The target is a glyoxalase from Streptomyces alboflavus.

Target sequence: MSILKTYARLYADSVEQSLPLLQQLTGSDEPDFRFTDGEVQLVGIGDFLLFAGPPEERAKHMHGSATVVVADLDDLTETLLAAGAVITEAATPAPTGRYLYARHAGGPEVEYVEWTPELVRRVVPR

Starting minibinder sequence: MREFELSKGGRSYRRLVTDREYRFFRRAAEYLQRREAGEDTDDFDDFPFFSPDDLERQLDALENR

All structures and binding effects described here were computed, and however plausible, none was measured.

The first candidate carried Phe24Met in the binder's first helix. The starting design had no reliable placement on the target, so Phe24 had no assignable partners. Predicted binding was weaker. The mutant was equally unsettled, leaving no contacts to explain the drop, and the start remained the incumbent.

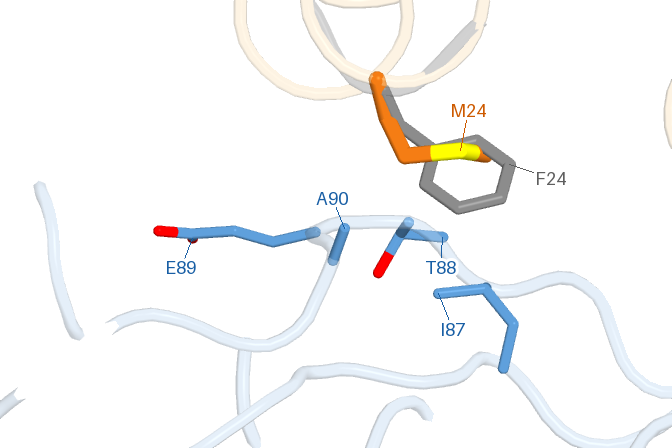
Phe24Met near target Ile87 to Ala90, with the old binder overlaid on the new pose (old side chain gray, new orange, target blue). Throughout, dashed lines are the polar contacts of just the one model drawn; only those that persist from model to model count as bonds in the text.

Phe44Tyr and Pro48Gln came next, both in a loop of the still unplaced binder. Computed binding went up, and this became the incumbent. The binder now had a defined position, with Gln48 hydrogen bonding to the backbone of target Arg34 and Tyr44 making no lasting contact. Replacing proline may have freed the loop to fit, though neither mutation was tested alone.

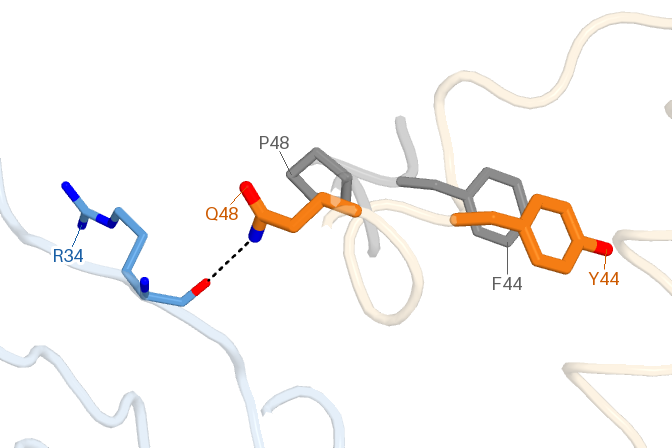
Pro48Gln and Phe44Tyr, with target Arg34.

Phe49Ile and Phe50Val replaced two rings in that loop. Phe49 had rested against target Phe33, Leu119 and Arg122, its backbone hydrogen bonded to Thr116, while Phe50 had covered target Pro95, Gly97 and Thr116. The pair was predicted to be strongly deleterious. No dependable pose remained, perhaps because smaller, branched side chains could not fill the same space.

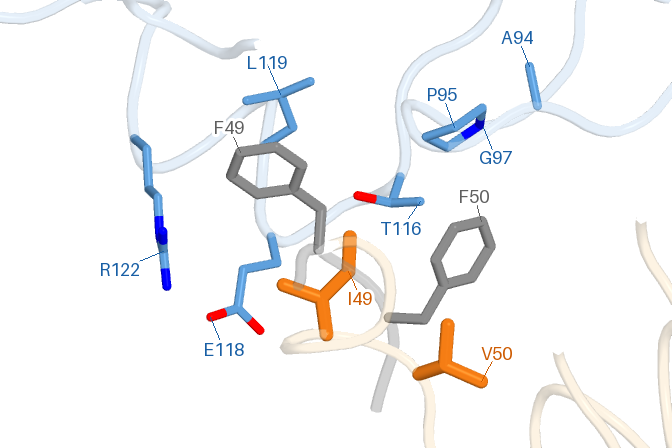
Phe49Ile and Phe50Val overlaid on the earlier pose, near target Pro95, Thr116 and Leu119.

Phe50Leu alone changed the ring lying on target Pro95, Gly97 and Thr116. It was expected to hurt binding. Leucine reached Pro95 and Thr116 but not Gly97, and neighbouring contacts shifted. A flat ring probably suited this proline and glycine surface better.

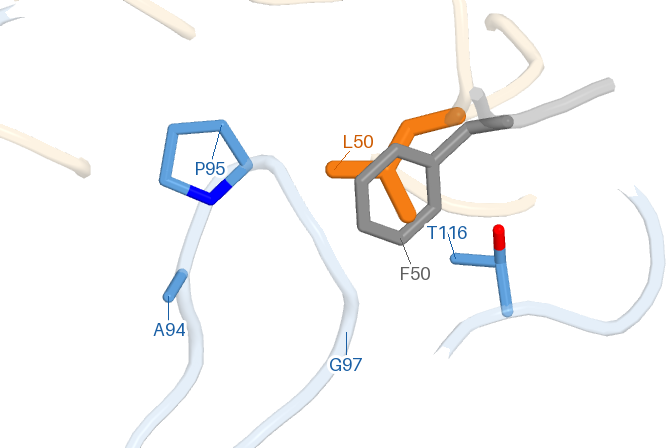
Phe50Leu beside target Ala94, Pro95, Gly97 and Thr116.

The next candidate combined Arg20Lys in the first helix with Ala61Arg in the second. Arg20 had formed a salt bridge with target Asp37 and a hydrogen bond with Tyr99, whereas Ala61 had no regular partner. Predicted binding was much stronger, making this the incumbent. Lys20 preserved both interactions, and Arg61 paired with target Glu114 while lying against Arg98, despite their shared charge. The added salt bridge was a plausible cause, but the mutations were not separated.

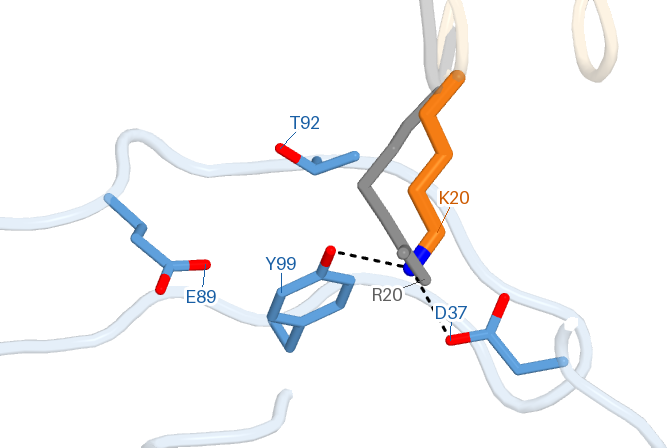
Arg20Lys with target Asp37 and Tyr99.

Phe49Ile was then paired with Gln58Leu. Phe49 had contacted target Phe33, Thr116, Leu119 and Arg122, and Gln58, in the second helix, had only grazed target Pro93, Gly97 and Arg98. Computed binding fell sharply. Leu58 settled against Pro93 and Arg98, but Ile49 retained only Leu119, and binder Lys20 lost its salt bridge. The diminished contact at 49 seemed the likelier cause.

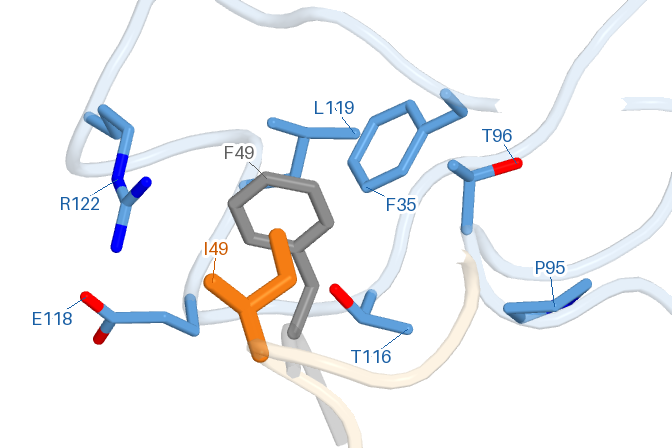
Phe49Ile near target Thr116, Leu119 and Arg122.

Phe50Arg put a charge in place of the ring that now spanned target Ala94, Pro95, Gly97 and Thr116. This was predicted to be very harmful. The binder lost its defined position, presumably because that uncharged patch offered little to compensate for burying arginine.

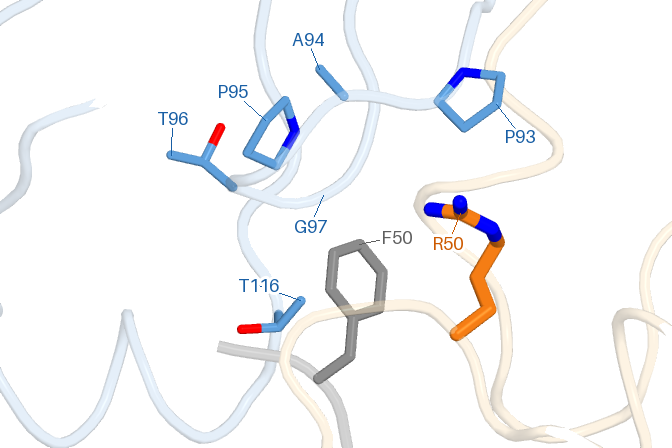
Phe50Arg overlaid on the earlier pose, near target Ala94, Pro95, Gly97 and Thr116.

Phe25Val and Phe50Leu removed two rings, one from the first helix against target Pro93 and the other from the patch around Pro95. Predicted binding was far weaker. Val25 made no persistent contact and Leu50 only brushed Pro95. Binder Phe24 and Phe47 moved onto Pro95, apparently without making up for the lost packing.

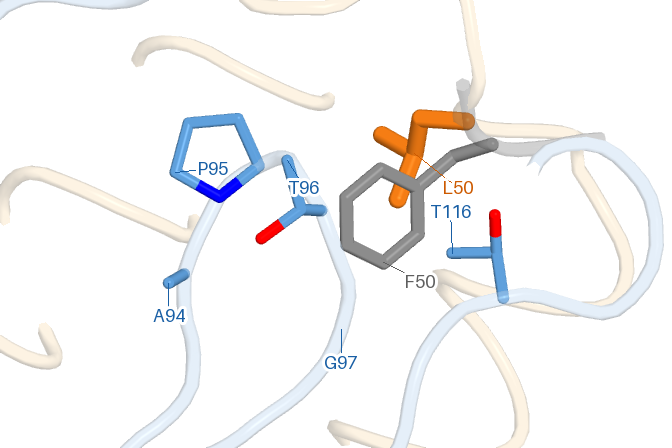
Phe50Leu beside target Ala94 to Gly97 and Thr116.

Another candidate joined Phe50Asp, again at the Pro95 patch, to Asp54Leu, at a second-helix residue that had lightly touched target Thr116 and Pro117. Computed binding dropped steeply, and the complex could not be placed reliably. A carboxylate on a largely nonpolar surface was probably costly, although Leu54 may have contributed.

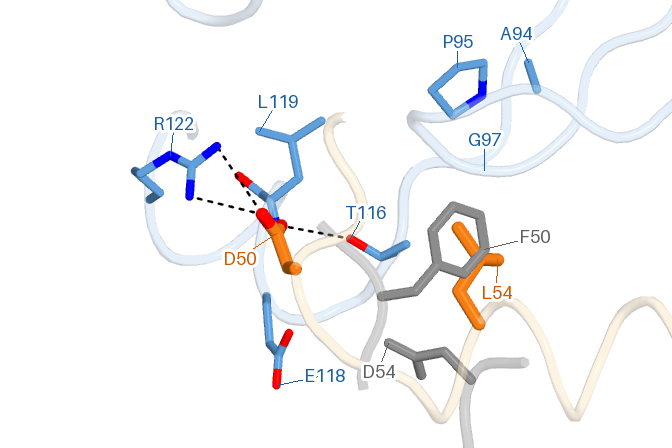
Phe50Asp and Asp54Leu with target Pro95, Gly97, Thr116 and Glu118.

Phe50Tyr and Asp54Arg revisited the same two residues, next to target Pro95 and Thr116. They were expected to hurt considerably. Tyr50 hydrogen bonded to the backbones of target Ala94 and Gly97, and Arg54 formed a salt bridge with Glu118. However, binder Lys20 and Arg61 lost their salt bridges, even as Arg23 picked up target Asp37. The new polar contacts may have pulled the binder out of register.

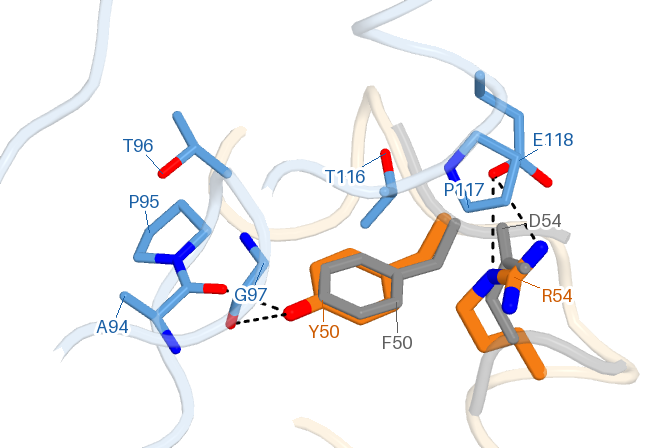
Phe50Tyr and Asp54Arg with target Ala94, Gly97, Pro117 and Glu118.

Phe24Met was tried again, this time in a docked binder where Phe24 touched target Pro93. It was predicted to be beneficial and joined the incumbent. Met24 extended along Pro93, Ala94 and Pro95, and binder Asp45 gained contacts with target Phe35 and Thr36, although Lys20 lost its salt bridge and Phe50 some of its packing. Flexible methionine probably followed this target loop more closely, an advantage that seemed to require an already positioned binder.

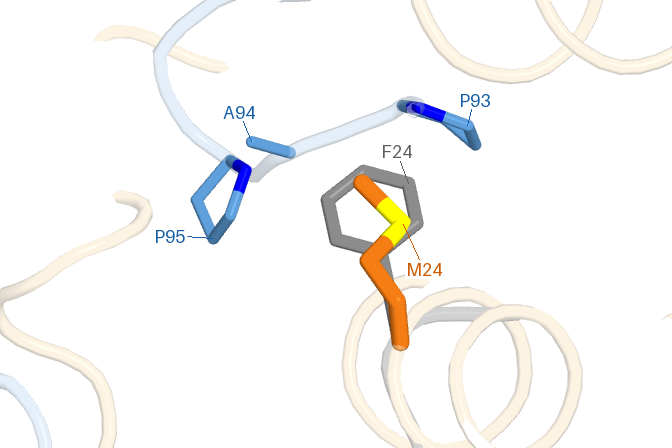
Phe24Met against target Pro93, Ala94 and Pro95.

Met24Phe reversed that mutation, alongside Gln58Met. Met24 had covered target Pro93 to Pro95, and Gln58 by now lay on Pro93 and hydrogen bonded to the backbones of Ala94 and Gly97. Predicted binding was much weaker. Phe24 reached only Pro93, Met58 scarcely touched it, and binder Asp45 let go of the target. Phe50 regained contacts, but these apparently could not offset the losses.

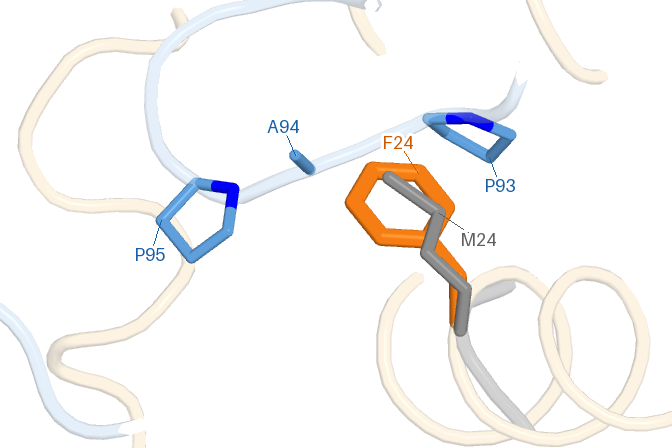
Met24Phe against target Pro93, Ala94 and Pro95.

Arg35Lys and Asp45Glu each preserved a charge. Binder Arg35, in the first helix, had no consistent partner, while Asp45, in the loop, leaned on target Phe35 and hydrogen bonded to Thr36, including its backbone. The pair was predicted to be neutral, and the incumbent stayed. Lys35 remained free and Glu45 made the same contacts, suggesting room for either acid.

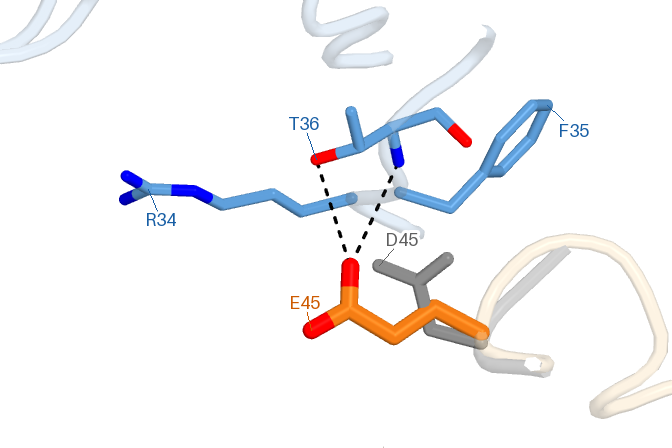
Asp45Glu with target Arg34, Phe35 and Thr36.

Ser12Thr added a methyl group in the binder's second strand, at a residue with no sustained target contact. Computed binding went down a long way, and no trustworthy pose remained. The contacts did not explain this, though an effect on the binder's own fold was possible.

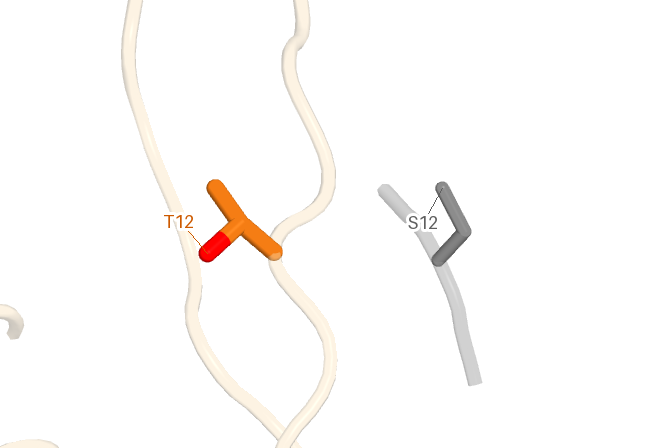
Ser12Thr overlaid on the earlier pose, with no target residue close enough to draw.

Asp45Glu returned with Phe50Met, changing the loop residues against target Phe35 and Thr36 and against Pro95, respectively. The combination was predicted to be highly deleterious. The binder no longer docked in a definite way. Since Glu45 had been tolerated in another pairing, loss of the ring at 50 was the more likely reason.

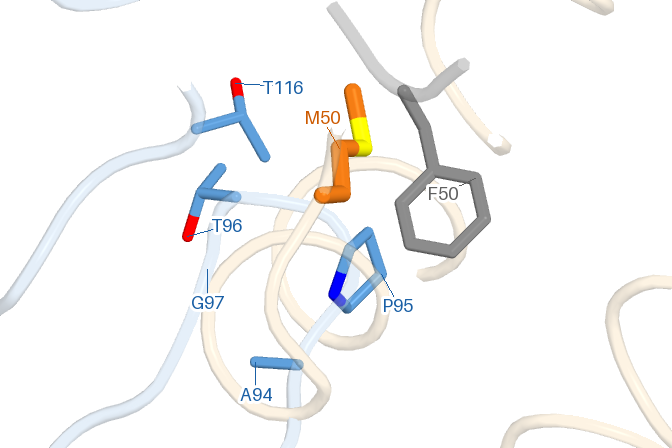
Phe50Met overlaid on the earlier pose, near target Ala94 to Gly97 and Thr116.

Glu21Val and Asp54Ser removed an acid from each helix, the first touching target Pro93 and the second Thr116. Predicted binding weakened greatly, and the binder's placement became uncertain. Shorter side chains may have lost those contacts, or both substitutions may have made the helices less stable; their effects could not be told apart.

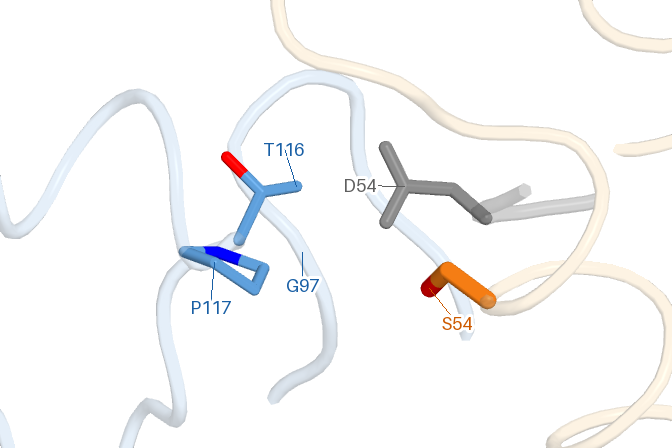
Asp54Ser near target Gly97, Thr116 and Pro117.

Asp45Glu was next combined with Gln58Leu. Asp45 had engaged target Phe35 and Thr36, and Gln58 had touched Pro93 and bonded to the backbones of Ala94 and Gly97. Computed binding was essentially unchanged, so the incumbent was kept. Glu45 held Phe35 and the Thr36 backbone, while Leu58 lay against Pro93 and Arg98. Nonpolar contact seemingly replaced the lost hydrogen bonds, which also pointed to Ile49 as the problem in the earlier Leu58 candidate.

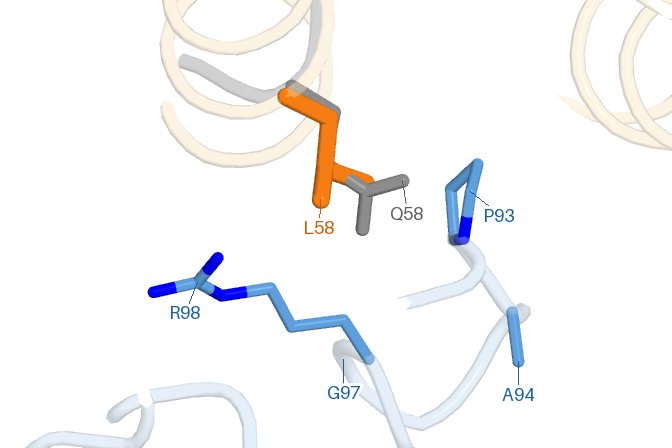
Gln58Leu with target Pro93, Ala94, Gly97 and Arg98.

Lys20Arg and Met24Gln altered the first helix, where Lys20 hydrogen bonded to target Tyr99 and Met24 lined Pro93 to Pro95. They were predicted to be very harmful. No settled pose was found. Arg20 had been compatible with docking earlier, so a polar amide against the prolines was the likelier cause.

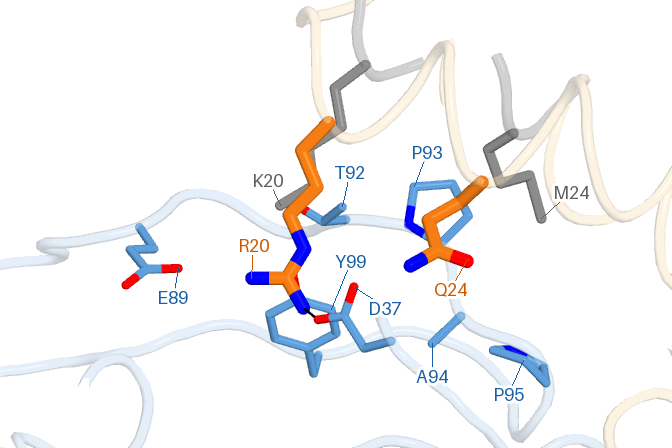
Met24Gln and Lys20Arg with target Asp37, Pro93 to Pro95 and Tyr99.

The best design overall carried Arg20Lys, Phe24Met, Phe44Tyr, Pro48Gln and Ala61Arg. Its modelled interface was well defined, and its predicted binding was far stronger than the start's.

Final sequence: MREFELSKGGRSYRRLVTDKEYRMFRRAAEYLQRREAGEDTDDYDDFQFFSPDDLERQLDRLENR

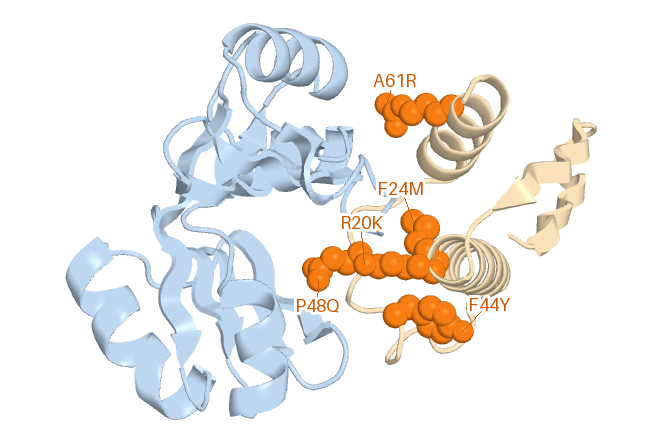
The final complex, target pale blue and binder pale orange, with side chains that differ from the start as orange spheres.

The predictions favored nonpolar cover for the target's Pro93 to Pro95 loop, supplied by binder Met24, Phe25, Phe47 and Phe50, with Phe49 reaching target Phe33, Leu119 and Arg122. Every candidate that replaced Phe49 or Phe50 fared worse, although only leucine and arginine at 50 were tested alone. Methionine was preferred to phenylalanine at 24 once the binder was docked.

Around this core, the favored design placed binder Lys20 at target Tyr99, Gln48 at the Arg34 backbone and Arg61 at Glu114. Binder position 45 accepted either acid beside target Thr36, and position 58 accepted glutamine or leucine. The predictions argued against charged or smaller side chains at 50, threonine at 12 and replacing Glu21 and Asp54 together, and they did not reward new polar contacts that came at the expense of existing ones.